Designing a minibinder against cell division protein SepF

The target was cell division protein SepF from Synechococcus.

Target sequence: MIFCFLPPELLILHCSKHADAFIAGAAIREQKSVLINTQAMEPKAAQRLLDFVAGAVHALSGNALRISADCFLFTPYQVLVDLMPSDELDFVHT

Starting binder sequence: MESVSEIYEKKVEEIEKKYGKKKPEEAKKVMEGLKYFAERADDDEEDAKEFLELLYEFLLSILEQ

This is the structural model for those sequences.
Amino acid sequence: MIFCFLPPELLILHCSKHADAFIAGAAIREQKSVLINTQAMEPKAAQRLLDFVAGAVHALSGNALRISADCFLFTPYQVLVDLMPSDELDFVHT
Amino acid sequence: MESVSEIYEKKVEEIEKKYGKKKPEEAKKVMEGLKYFAERADDDEEDAKEFLELLYEFLLSILEQ
């Protein structure tokens, strides 16, 4: 069950199969944000689903963010995304 | 039998031909979305070929709306 303020503006998907990509795509087309958890998916299948959704989001001028190892946020163009700056201590790591 | 790269190139040509003049900026975004996917897939990966075809159809439906 998705909880939203007034209309459903965010879809949360615990993806388990390739076809879940199309649920995410439909939500993006409807100008909703999508939070995707891929923990239950095989790594290659997760990558294909994420690349599909990211490609769709890119075509619609939306945003794609990795929240954690298995959690990804996709938002439509009207959602302003503000990332906390990385630690600006200027660590140089290779 | 086509590689992911060959499918991508054909789909980009189809989009440019059909929408390159009618919706140039939208077509460019669609082609960039296809490129994003195609660059990350292995050329011989059957699942990726299927996903690319489906992404194309999804993006084409957006252009036609």

All structures and binding changes here were computed rather than measured, and reflect how a predictive model judged each variant's interface.

1. The first mutant was Y36->K/F51->Y/L60->K. Binder Y36, in helix 2, touched target A54; in helix 3, F51 lay against target H18, A21, R48 and F52, while L60 had no lasting contact. Computed binding held roughly steady, and the starting design was kept. K36 touched target H58 instead, Y51 added target L49, and binder R40 gained a salt bridge to target D51. The site apparently had room for tyrosine's hydroxyl.

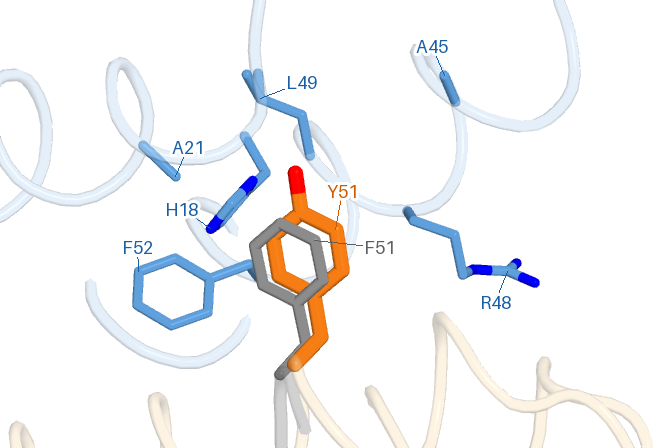
F51->Y beside target H18, A21, R48, L49 and F52, with the old side chain gray, the new one orange and target residues blue. In every panel, a dashed line is a polar contact in that particular model; only those that persist from model to model count as bonds in the text.

2. Next came Y36->W/L54->V/L55->F. Y36 touched target A54, while in helix 3 L54 met target F22 and L55 met target F52 and A56. Computed binding went down sharply. The replacements kept those partners and F55 added target G55, but binder F37, R40 and L59 lost contacts with target F52, R48 and A59, respectively. The bulkier rings may have pushed neighboring residues out of place.

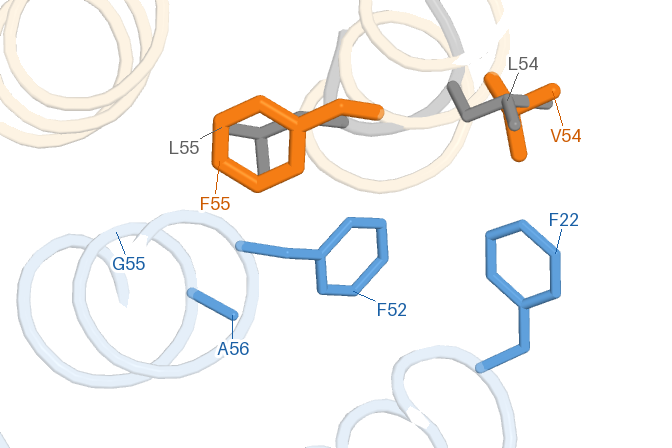
L55->F and L54->V with target F22, F52, G55 and A56.

3. K29->M/E32->L made two charged residues of helix 2 hydrophobic. K29 had rested on target A59, and E32 had hydrogen-bonded to target H58. Computed binding went far down, and the binder could not be placed reliably. Leucine's side chain cannot form that hydrogen bond, a plausible cause, though the two mutations were not separated.

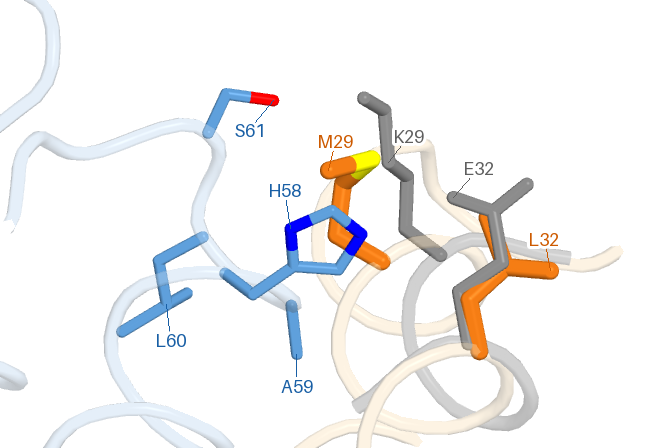
K29->M/E32->L laid onto the earlier design's pose, near target H58, A59, L60 and S61.

4. In F37->D/I62->M, the residues replaced were F37 of helix 2, which lay on target D51 and F52, and I62 of helix 3, which touched target L60. The result was a large drop in computed binding. M62 added target R29, and D37 hydrogen-bonded to the backbone of target F52, but its negative charge sat close to target D51. Repulsion probably contributed, and binder E32 and D42 also lost their polar links to target H58 and K44.

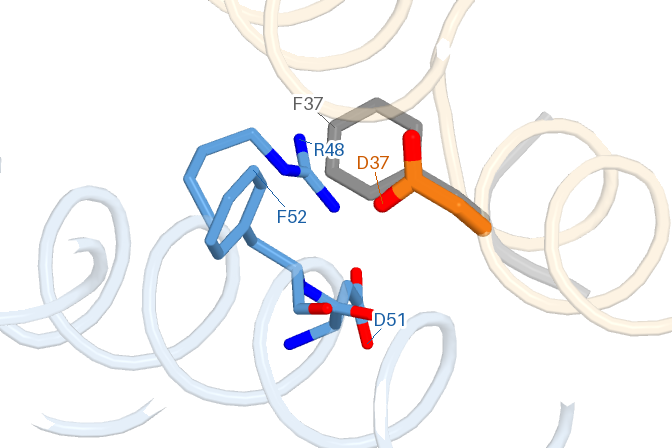
F37->D with target R48, D51 and F52.

5. R40->G/F51->I/F58->V shrank three side chains. R40, in helix 2, touched target D51 and made a backbone hydrogen bond to target R48. F51 occupied the patch around target H18 and F52, and F58, farther along helix 3, lay over target G25, R29 and A56. Computed binding went down steeply, with no dependable bound arrangement. Small target residues such as glycine and alanine leave hollows that a ring can fill, so lost packing was a likely factor.

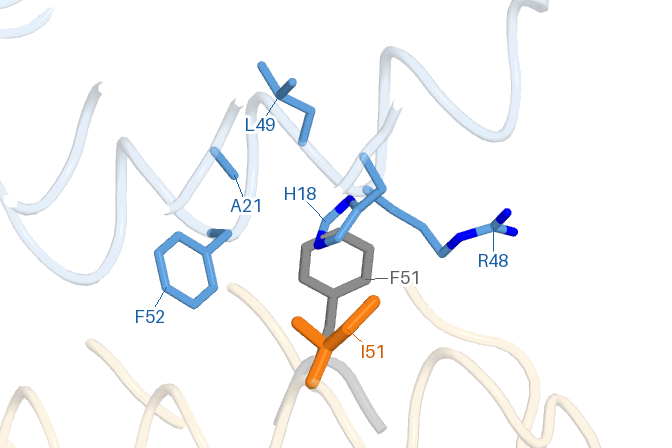
F51->I with target H18, A21, R48, L49 and F52.

6. R40->K/E45->D preserved both charges. R40 contacted target R48 and D51, and loop residue E45 formed a salt bridge with target R48. Computed binding was essentially unchanged, so neither mutation was kept. K40 still touched target D51 but lacked the backbone hydrogen bond. D45 paired with target K44 and R48, and binder D47 also paired with that arginine. Either acid seemed to suit this positive patch.

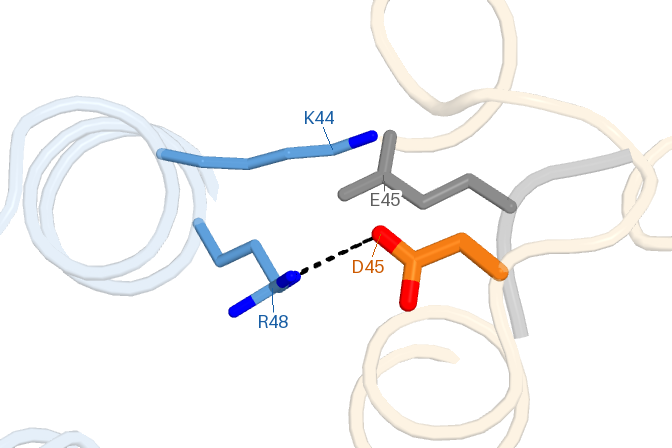
E45->D with target K44 and R48.

7. K29->T/F51->H/S61->E altered both contacting helices. K29 touched target A59, F51 sat by target H18, A21, R48 and F52, and S61, late in helix 3, hydrogen-bonded to target R29. Computed binding went down a long way, and the binder's position became uncertain. Polar histidine may have been a poor match for the largely nonpolar contacts of binder position 51, but the other mutations could have shared the blame.

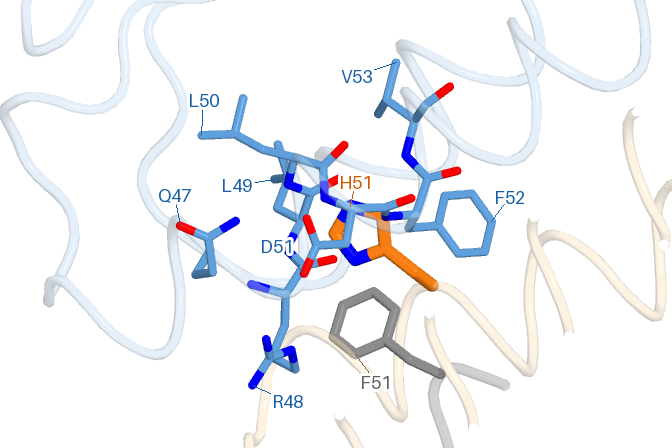
F51->H laid onto the earlier design's pose, near target R48, L49, D51 and F52.

8. L54->H/I62->V changed two residues of helix 3, where L54 touched target F22 and I62 touched target L60. Computed binding went up, making this the best design so far. Both replacements kept their partners, while binder F37 gained target R48 and binder F51 gained target F22 and L49. A flat histidine ring and a shorter valine may together have let the helices settle more closely.

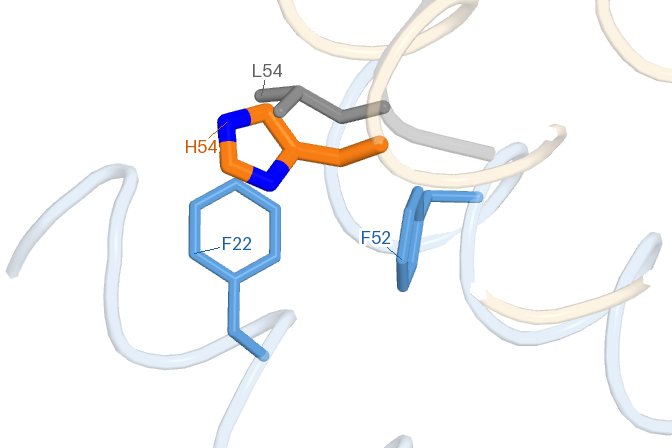
L54->H with target F22 and F52.

9. On that new background came E32->H/R40->Q. E32 had hydrogen-bonded to target H58, and R40 had contacted target R48 and D51. Computed binding went down. H32 only grazed target H58, whereas Q40 preserved the arginine's contacts and binder L55 added target G55. The missing hydrogen bond, or the loss of positive charge beside target D51, could explain the decline.

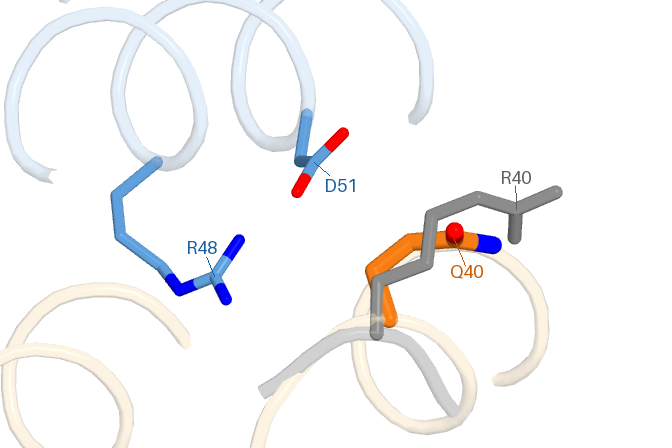
R40->Q with target R48 and D51.

10. F37->L/R40->Q/H54->I followed. F37 spanned target R48, D51 and F52, R40 shared the first two of those partners, and H54 lay on target F22. These mutations sent computed binding down. L37 reached only target D51, although Q40 held its contacts and I54 added target F52. Binder Y36 shifted toward target G55 and H58, and binder F51 lost target L49. Leucine probably covered this surface less well than a ring, and the neutral Q40 may have added to the cost.

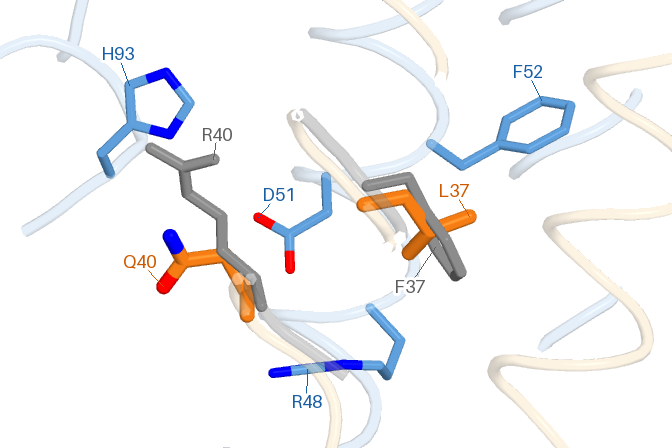
R40->Q and F37->L with target R48, D51 and F52.

11. K29->R/F51->L/L55->F replaced K29, which touched target A59; F51, which contacted target H18, A21, F22, R48, L49 and F52; and L55, which sat on target F52 and A56. Computed binding moved down, even though binder R29 made new hydrogen bonds to target S61 and the backbone of target A59. L51 no longer reached target A21 or L49, F55 added target G55, and binder F58 lost target L60. As in mutant 2, a ring at position 55 may have displaced its neighbors.

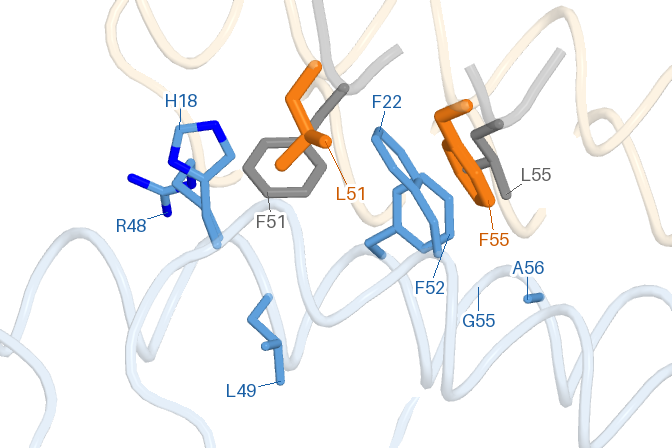
F51->L and L55->F with target H18, F22, R48, F52, G55 and A56.

12. F37->M/H54->V/L55->H involved F37 on target R48, D51 and F52, H54 on target F22, and L55 on target F52 and A56. Computed binding went down heavily. V54 kept its partner, but M37 lost target R48 and H55 traded target A56 for G55. Binder R40 lost its backbone hydrogen bond, and binder F51 lost target A21 and L49. A polar ring in leucine's nonpolar seat likely contributed to the disruption.

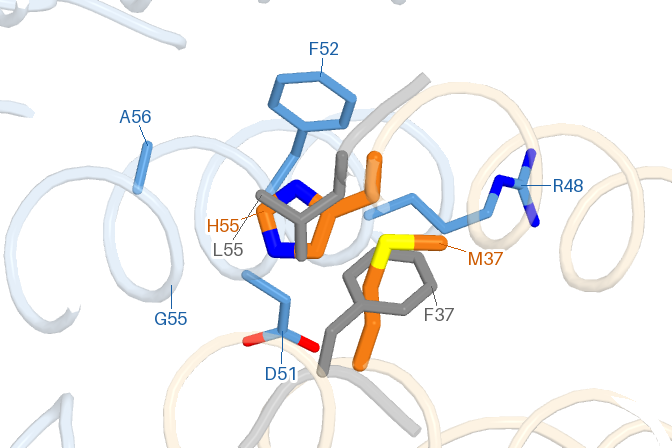
L55->H and F37->M with target R48, D51, F52, G55 and A56.

13. Y36->K/R40->K/F51->M was tried next. Y36 touched target D51 and A54, R40 contacted target R48 and D51, and F51 filled the patch around target H18, F22 and F52. Computed binding went up, and this mutant became the best design so far. K36 met target H58, K40 added a salt bridge to target D51, and M51 kept target H18, F22, R48 and F52. Binder E50 gained a hydrogen bond to target H18, while binder A41 and H54 reached target R48 and F52. Flexible methionine may have helped, but L51 had had the same partners in mutant 11, so the added positive charge could have mattered as much.

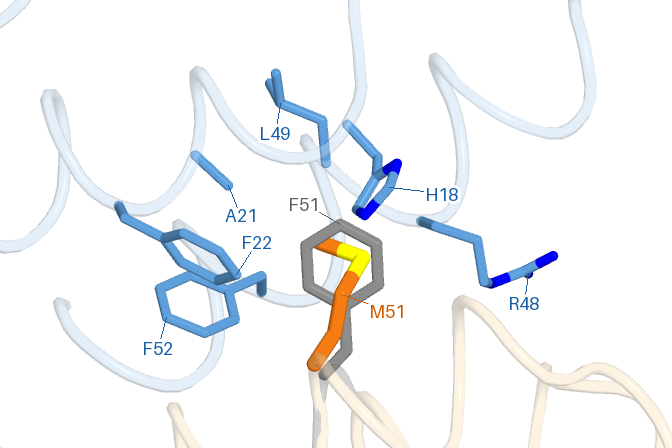
F51->M with target H18, A21, F22, R48, L49 and F52.

14. E26->V/V30->A/K40->R lay entirely in helix 2. E26 had no consistent target contact, V30 just brushed target A59, and K40 bonded to target R48 and D51. Computed binding went up, and all three mutations were carried forward. V26 and A30 remained peripheral, R40 kept both the salt bridge and the backbone hydrogen bond, and binder K36 lost target H58. The contacts did not explain the gain.

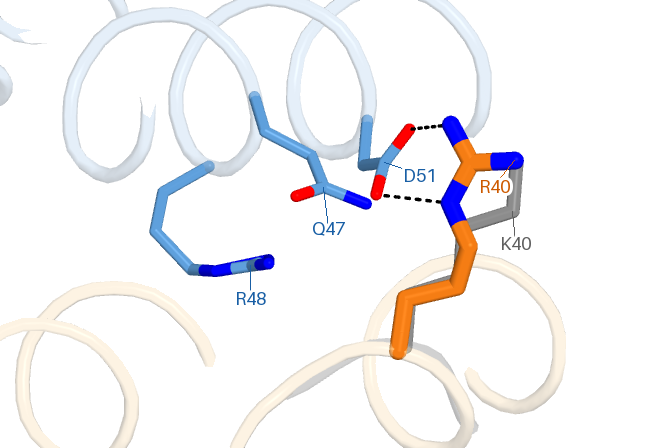
K40->R with target Q47, R48 and D51.

15. H54->F/S61->E changed helix 3, where H54 touched target F22 and F52, and S61 hydrogen-bonded to target R29 through both backbone and side chain. With this pair, computed binding went down. E61 exchanged those bonds for a salt bridge to the same arginine, F54 retained only target F22, and binder M51 lost that residue. The larger ring may have crowded the methionine, and the new charge pair evidently did not offset the losses.

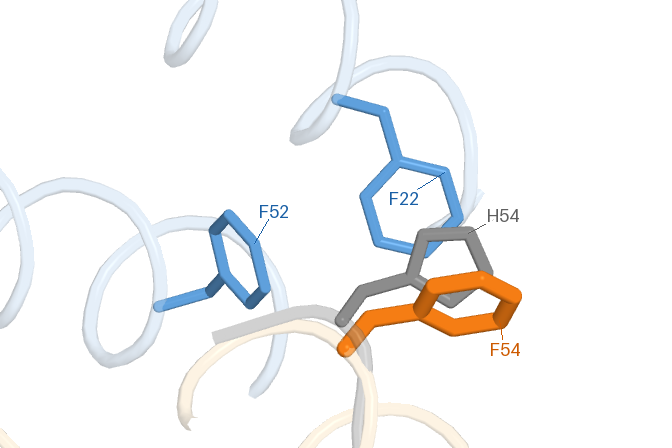
H54->F with target F22 and F52.

16. L55->I/F58->R replaced L55, on target F52 and A56, and F58, on target G25, R29, A56 and L60. Computed binding went far down, and no trustworthy placement emerged. The new arginine would have brought positive charge into a mostly nonpolar site beside target R29, and isoleucine's branching near the backbone may also have fitted poorly.

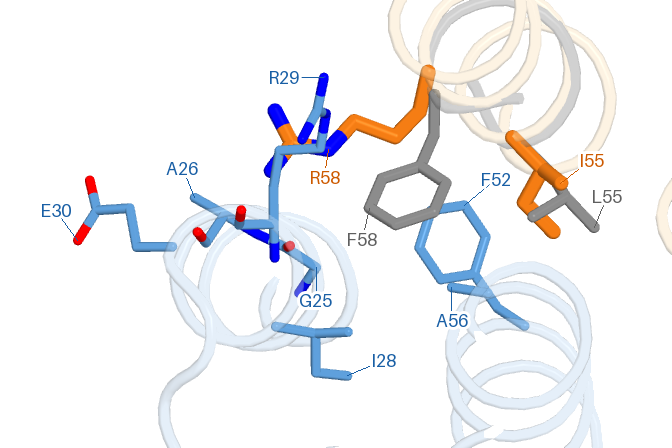
F58->R and L55->I laid onto the earlier design's pose, near target G25, R29, F52 and A56.

The best design overall was mutant 14, which differed from the start by E26->V/V30->A/Y36->K/F51->M/L54->H/I62->V. Its computed binding was far above that of the starting design, and its interface was predicted with confidence.

Final binder sequence: MESVSEIYEKKVEEIEKKYGKKKPEVAKKAMEGLKKFAERADDDEEDAKEMLEHLYEFLLSVLEQ

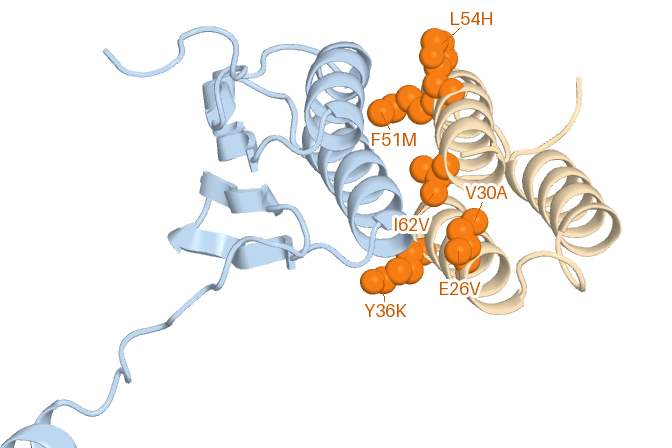
The final complex, with the target pale blue, the binder pale orange and side chains that differ from the start as orange spheres.

The predictions favored a hydrophobic core on two binder helices: F37 against target R48, D51 and F52, L55 against target F52 and A56, and F58 over target G25 and A56. Around it, they favored binder M51 near target H18 and F52, where phenylalanine and tyrosine were also accommodated, along with H54 against target F22 and a compact V62 against target L60. At the rim, the preferred binder residues were polar: E32 for target H58, arginine or lysine at 40 for target D51, acids at 42 and 45 for target K44 and R48, E50 for target H18, and S61 for target R29.

The predictions disfavored mutants that put an acid beside target D51, removed the rings at binder positions 37 or 58, neutralized position 40, or replaced binder K29, E32, L55 or S61. Since every mutant combined several mutations, these single-position preferences remained inferences.